# Designing a nanobody against RNA polymerase subunit sigma-24

The target is RNA polymerase subunit sigma-24 from Bacteroidota.

Target sequence: MTKSKLTDHELVTRFIDGEQSSFEILVKRHKDKVYTYILLMVKNEHLAQDIFQETFIKVVKSLHSGRYQENGKFISWVIRIAHNLIIDHFRKDKQMKTYSNDAYEVDIFNSSRFSDKTIEEDIIQEQIMTDVRALVEFLPDEQKEVIVLRHFMGLSFKEIADQTDVSINTALGRMRYALINLRKLVEEKKLSLTLT

Starting nanobody, numbered sequentially along the chain: QVQLQESGGGLVQPGGSLRLSCAASGDISNMDAVGWYRQAPGHQRELVAVKLRDDGTYYTESVKGRFTISRDNARKMVYLQMNSLKPEDTAVYYCNAVRFGFGLLLFKTDDYWGQGTQVTVSS

This is the structural model for those sequences.
């Protein structure tokens, strides 16, 4: 039985018991999704790499200290650590660093993680997510975050509410307003593109 | 296009019970969220109870243990059983069903609301 078929819970347990290769599998399984979340939020490849590294350092420390709770998905917990590091960076309130146009790994954003898709379906999904990334840059940060967490990271609304420390009502409301604003942007850009 | 129609509101004494019903004119099984909101005079509309497609059921803190949301997909109905009613539960209650479109749907949101049903808790 290869370790790549073990659940996140089984891998965490083995890592805590001293099996370092189990953590390598956890990192490999989740790194692209975590890195992409960070990059979407900070828009700077160098900063994203720094926060990514710090995120997994904290994950290791927290697993060894017994702070990992078994009441949710491992990926959601890791993204919460990354979120807090991003907030800490912005709270220090130094000048936000340069916007980055780095390319994304589209397979990370594929919400259909449970099955292989056809190549045509993967290409269509990739194009949709690229367009969304461009549009979400125009949103207020809280609306951008709910879009990213829901549609890029695949979190449920309960997980989003917990992660962003708001009520379910607020998370749903943020999604409503985010989609209203995105719809307006599509209409504005469609009119512009039609007149080219 | 789905239409939602609430019923079952009325006047009830403190400690009493009401069961609100919401009839949908179309299929709401694919919605991201189906639930109940309320709005008291001079206040913003607030979430009371919601069934989330991916997560189960949420209740706002002030109604936990007293209210129960349920649904019947075959009949296209959503219910809110309200027990141990208090004067502060007085409001217009709205049924809501929302689907958050993304990608190929160009962010189109199907956000359906009923007209509301009045619940008044007073002696």
């Amino acid at each position: 039985m290869t370790k790549s078929k073990l659940t996140d819970h089984e891998l965490v347990t083995r890592f805590i018991d001293g099996e370092q290769s189990s953590f390598e599998i956890l990192v490999k399984r989740h790194k692209d999704k975590v890195y992409t979340y960070i990059l979407l939020m900070v828009k700077n490849e160098h900063l994203a790499q720094d926060i990514f590294q710090e995120t997994f350092i904290k994950v290791v420390k927290s697993l060894h200290s017994g702070r990992y709770q078994e009441n949710g998905k491992f990926i959601s917990w890791v993204i919460r650590i990354a979120h807090n590091l991003i907030i800490d960076h912005f709270r220090k309130d130094k000048q936000m660093k340069t916007y980055s146009n780095d390319a994304y790994e589209v397979d990370i954003f594929n919400s259909s993680r449970f099955s292989d898709k056809t190549i045509e379906e993967d290409i269509i999904q990739e194009q949709i997510m690229t367009d969304v990334r461009a549009l979400v840059e125009f949103l207020p940060d809280e609306q951008k975050e709910v879009i990213v967490l829901r549609h890029f990271m695949g979190l449920s609304f309960k997980e989003i509410a917990d992660q962003t420390d708001v009520s379910i009502n607020t998370a749903l409301g943020r999604m409503r307003y985010a989609l209203i604003n995105l719809r307006k942007l599509v209409e504005e850009k469609k009119l512009s593109l039609t007149l080219t | 296009q789905v239409q939602l129609q609430e019923s079952g509101g009325g006047l009830v004494q403190p400690g009493g019970s009401l069961r609100l019903s919401c009839a949908a004119s179309g299929d709401i099984s694919n919605m991201d969220a189906v639930g109940w909101y309320r709005q008291a005079p001079g206040h913003q509309r607030e979430l009371v109870a919601v069934k989330l497609r991916d997560d189960g059921t949420y209740y706002t803190e002030s109604v936990k243990g007293r209210f129960t949301i349920s649904r019947d997909n075959a009949r296209k109905m959503v219910y809110l059983q309200m027990n141990s009613l208090k004067p502060e539960d007085t409001a217009v209650y709205y049924c809501n069903a929302v689907r958050f479109g993304f990608g190929l749907l160009l962010f189109k949101t199907d956000d359906y609301w009923g007209q509301g049903t009045q619940v008044t808790v007073s002696s």

All structures and binding changes here are computed predictions rather than laboratory measurements.

## The CDR3 flank

Problem: What does T109V do in the nanobody's CDR3?

Solution: The predicted effect is positive, and this candidate becomes the current lead. Threonine only grazes target L179, whereas valine rests against both L179 and R176. Replacing a hydroxyl with a methyl probably suits the leucine and the arginine's hydrocarbon stem. Elsewhere, binder L105 gains contact with target V132, and binder Y37 loses its hydrogen bond to target R176.

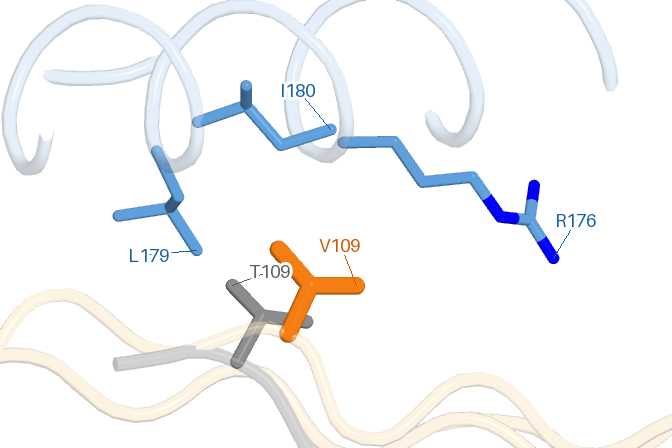
T109V, with the old side chain gray, the new one orange, and target R176, L179 and I180 blue. In every panel, a dashed line is a polar contact in that particular model; the text goes by what most predictions agree on, which may be fewer bonds.

## CDR2 and the CDR3 hydrophobic patch

Problem: How does R53Q in CDR2 fare?

Solution: It is predicted to be tolerated, with no real gain, so the lead stays. Arginine sits near the like-charged target R150, while glutamine makes no lasting contact. That repulsion apparently costs little.

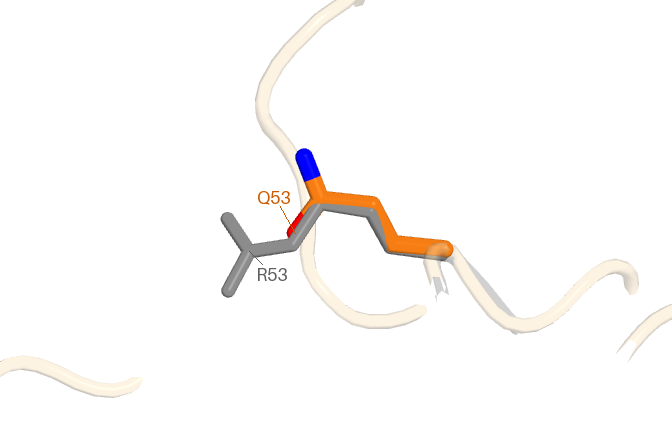
R53Q, with no target residue near enough to draw.

Problem: What follows from L52R in CDR2?

Solution: It is predicted to be severely damaging. Leucine lies against target I168 and L172, and a charged group plausibly suits that nonpolar surface poorly. The candidate cannot be placed reliably, so its contacts are unknown.

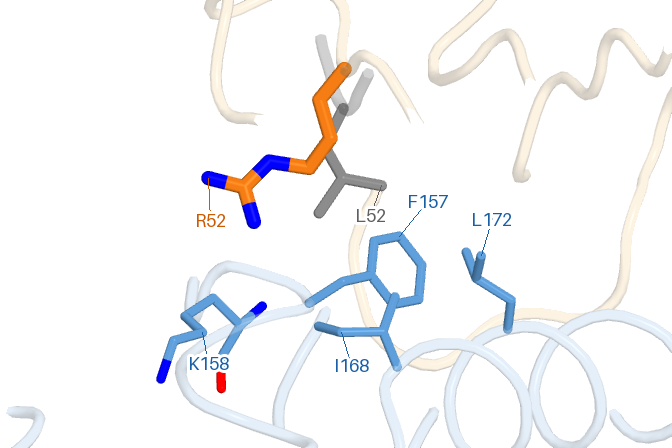
L52R overlaid on the lead's pose, with target F157, K158, I168 and L172.

Problem: What about D54W+N96G, spanning CDR2 and CDR3?

Solution: The modelled interaction gets weaker. Binder D54 forms a salt bridge with target R150, whereas tryptophan only brushes R150 and S156. Glycine loses the hydrogen bond from binder N96 to target R176. Either polar loss could be responsible.

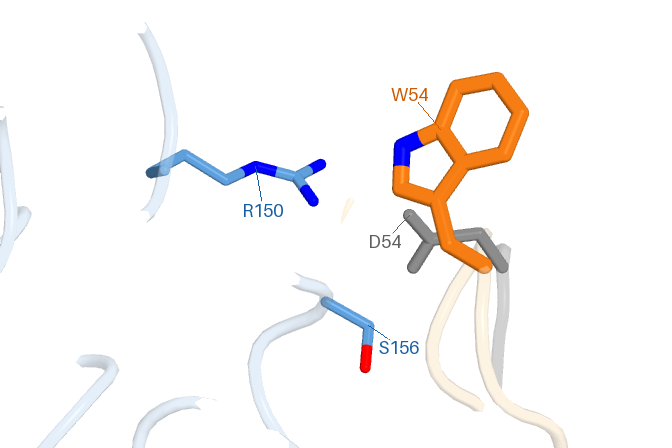
D54W beside target R150 and S156.

Problem: How does D54S+D55E+F102L, in the same loops, compare with the lead?

Solution: It is predicted to impair binding. Serine gives up the salt bridge to target R150, although binder E55 forms its own and, like D55, touches target S156. Binder F102 nestles among target V132, I147, H151, F152 and L179, while leucine merely skims H151 and L179. Lost packing is a likely cause, but the mutations are not tested separately.

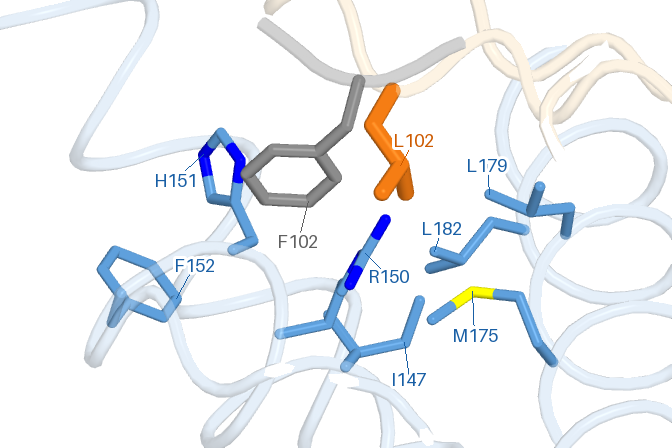
F102L among target residues including I147, H151, F152 and L179.

Problem: What does F102S do alone in CDR3?

Solution: The predicted effect is negative. Of the ring's broad contacts, serine keeps only a light touch on target H151. Binder G101 and L106 gain contacts with that histidine, but L105, F107 and V109 each lose some packing. A small polar residue seems unable to fill this largely hydrophobic site.

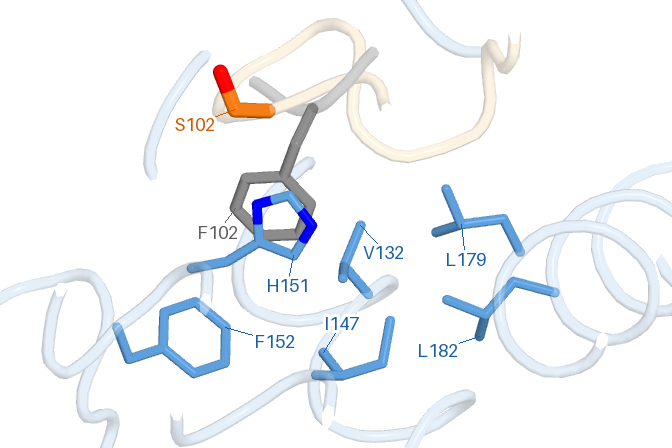
F102S with target V132, I147, H151, F152, L179 and L182.

Problem: Back in CDR2, what happens with L52K?

Solution: The modelled interaction gets much weaker. No trustworthy arrangement emerges to compare with leucine's contacts. As with arginine, the likely difficulty is a long, charged side chain against target I168 and L172.

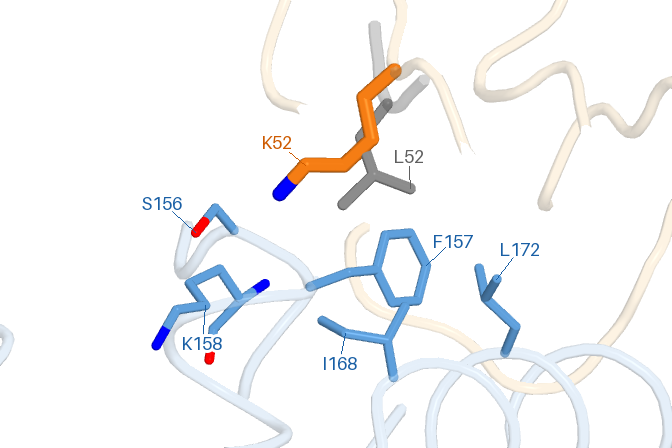
L52K overlaid on the lead's pose, with target S156, F157, K158, I168 and L172.

Problem: What is the effect of Y58D+L106D, in CDR2 and CDR3?

Solution: The pair is predicted to improve binding and joins T109V in the current lead. Binder Y58 touches target K158 and I168, while aspartate keeps only I168. Neither residue at binder position 106 has a stable contact.

Binder L52 now also reaches target F157 and K158, although binder D55 and N96 lose hydrogen bonds. Added negative charge may suit a site rich in basic residues, but neither mutation can be credited alone.

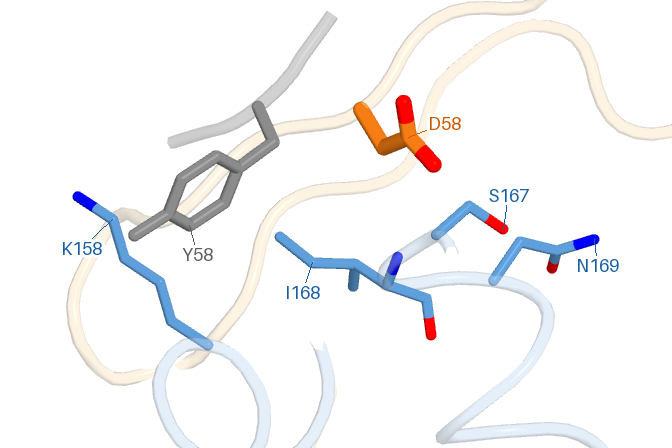
Y58D near target K158, S167, I168 and N169.

Problem: How does CDR2 respond to L52Y?

Solution: The predicted effect is strongly negative. Tyrosine keeps leucine's contacts with target F157 and I168 but loses K158 and L172, and binder Y37 loses a hydrogen bond to target N169. Since arginine, lysine and neutral tyrosine all fare badly, the site probably depends on leucine's compact shape as well as its nonpolar character.

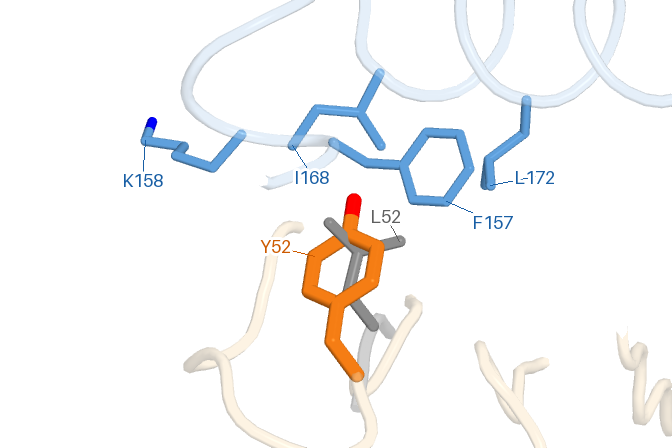
L52Y with target F157, K158, I168 and L172.

Problem: What does D58V change in the same loop?

Solution: The predicted effect is neutral, and the lead keeps D58. Both side chains lie against target I168. Binder D55 regains contacts with target S156 and K158 as binder L52 loses those with F157 and K158. A negative charge at position 58 therefore looks unnecessary.

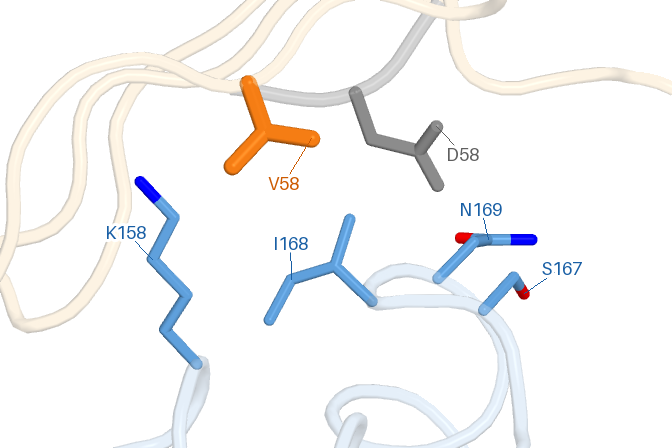
D58V near target K158, S167, I168 and N169.

## Along CDR3 and across to CDR1

Problem: What comes of F102G+L104E in CDR3?

Solution: This candidate is predicted to impair binding. Glycine removes the ring's packing, leaving a faint contact with target H151. Binder L104 touches target I128, whereas glutamate lies against target F152. Losing the ring could be enough, as F102S suggests, though the glutamate may contribute.

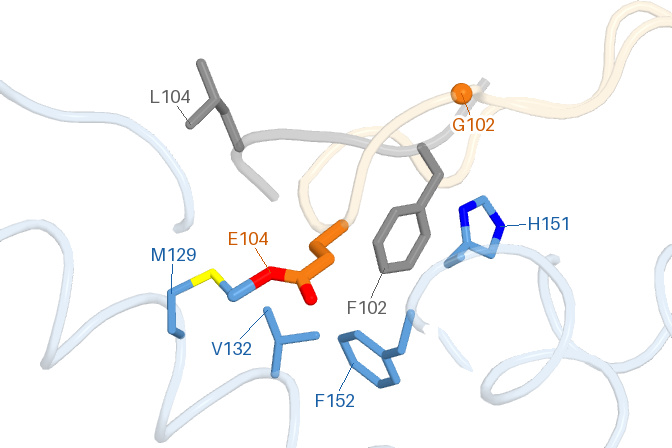
F102G+L104E, with the old binder overlaid on the new pose, beside target M129, V132, H151 and F152.

Problem: How does R99I+G101Y+D110Y, all in CDR3, fare?

Solution: It is predicted to be advantageous, and all three mutations enter the current lead. Before and after, binder positions 99 and 110 have no persistent contact, and 101 only grazes target L179. Binder D58 gains a hydrogen bond to the backbone of target N169, while binder Y37 and A33 lose contacts. These shifts do not clearly explain the gain.

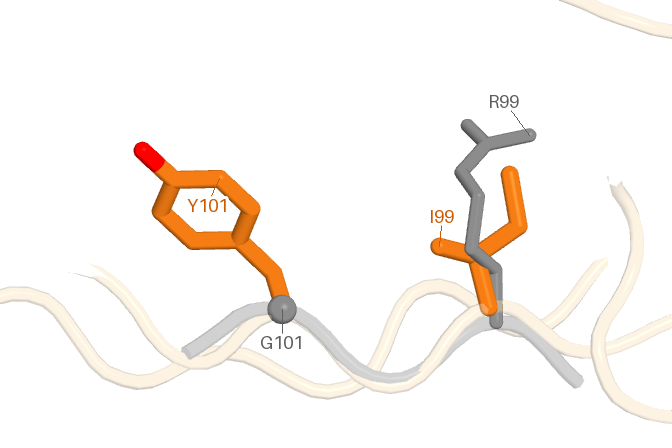
G101Y+R99I, with no target residue near enough to draw.

Problem: What results from D32Y+Y101N, in CDR1 and CDR3?

Solution: The modelled interaction gets far weaker. Binder D32 forms a salt bridge with target R150 and leans on F157, but tyrosine scarcely reaches either. Binder D54 also loses its hydrogen bond to target S156. Position 101 keeps its marginal contact with target L179, so the lost salt bridge is the likelier cause, though it is not isolated.

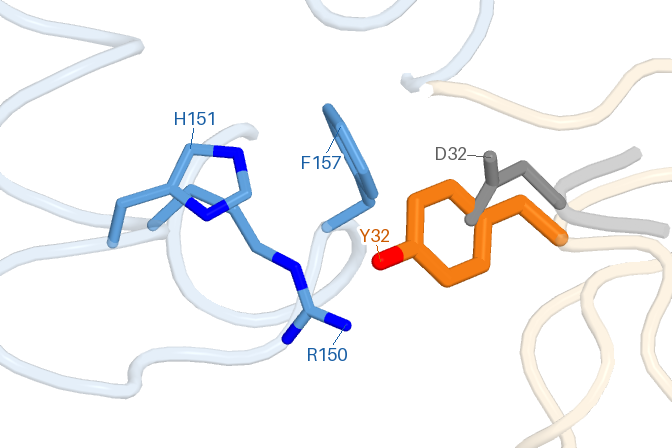
D32Y with target R150, H151 and F157.

Problem: What happens with F102I+F107R in CDR3?

Solution: The pair is predicted to impair binding severely. Isoleucine retains target H151 and L179 but loses V132, I147, F152 and L182. Binder F107 spans target V132, L179, L182, R183 and V186, of which arginine keeps only V186. Both mutations shrink the hydrophobic contact and may share responsibility.

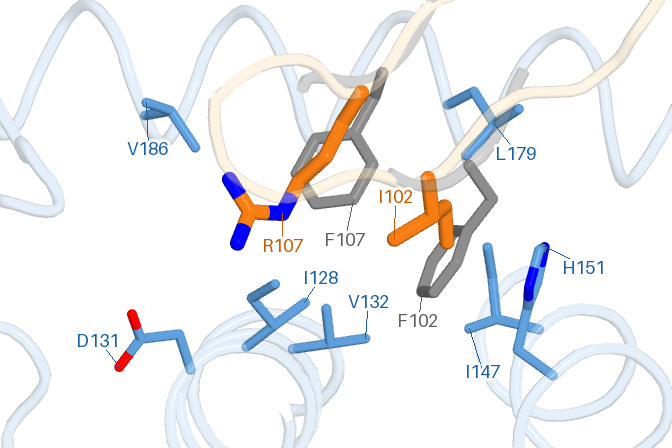
F102I+F107R among target residues including V132, I147, H151, L179 and V186.

Problem: How does F100N+D111Y, also in CDR3, compare?

Solution: The predicted effect is large and negative. Binder F100 contacts target F157, L172, M175, R176 and L179, while the smaller, polar asparagine reaches only L179. Tyrosine still touches target R176 but cannot replace the salt bridge from binder D111. Lost packing, lost charge pairing or both could explain the result.

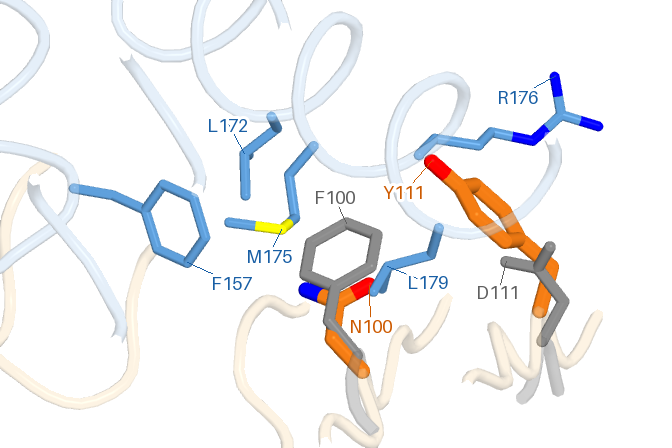
F100N+D111Y with target F157, L172, M175, R176 and L179.

Problem: What does D32T+G56L+F102Y do across the three CDRs?

Solution: It is predicted to be highly damaging. Threonine removes the charge that pairs with target R150, leucine adds bulk near target K158 and I168, and tyrosine adds a hydroxyl to a ring in mostly nonpolar surroundings. Any of these could matter, but there is no dependable model of the complex to distinguish them.

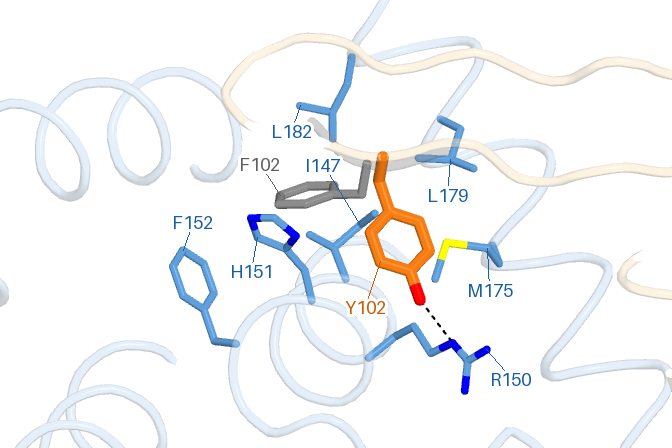
F102Y among target residues including I147, H151, F152 and L179.

## The whole interface

The best design carries Y58D+R99I+G101Y+L106D+T109V+D110Y, and its modelled interaction is confidently placed and far stronger than the starting nanobody's.

Its sequence is: QVQLQESGGGLVQPGGSLRLSCAASGDISNMDAVGWYRQAPGHQRELVAVKLRDDGTDYTESVKGRFTISRDNARKMVYLQMNSLKPEDTAVYYCNAVIFYFGLLDFKVYDYWGQGTQVTVSS

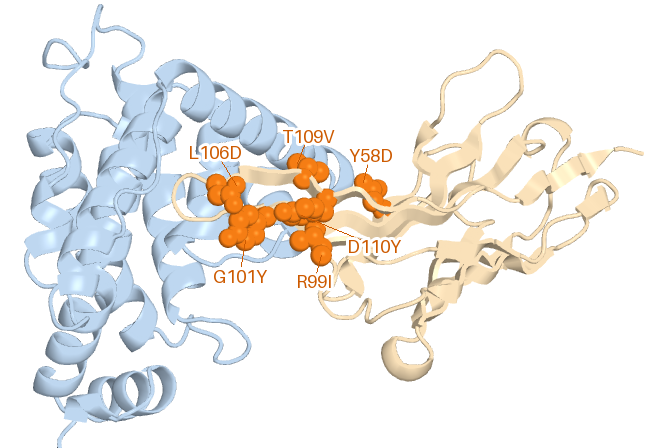
The final complex, with the target pale blue, the binder pale orange and the mutated side chains as orange spheres.

The predictions favor a hydrophobic core on the binder: phenylalanines at 100, 102 and 107 around target L179, valine at 109 beside them, and leucine at 52 against target I168 and L172. Single mutations support the choices at 52, 102 and 109, while those at 100 and 107 rest on contacts and combined mutations.

Around that core, they favor aspartates at binder positions 32 and 111 to pair with target R150 and R176, and at 54 near target R150 and S156, though none was changed alone. Binder position 53 also accepts glutamine, and 58 accepts valine. The predictions argue against positively charged or bulkier residues at 52, smaller side chains at 102, and combinations that strip away the other core rings or the salt bridges.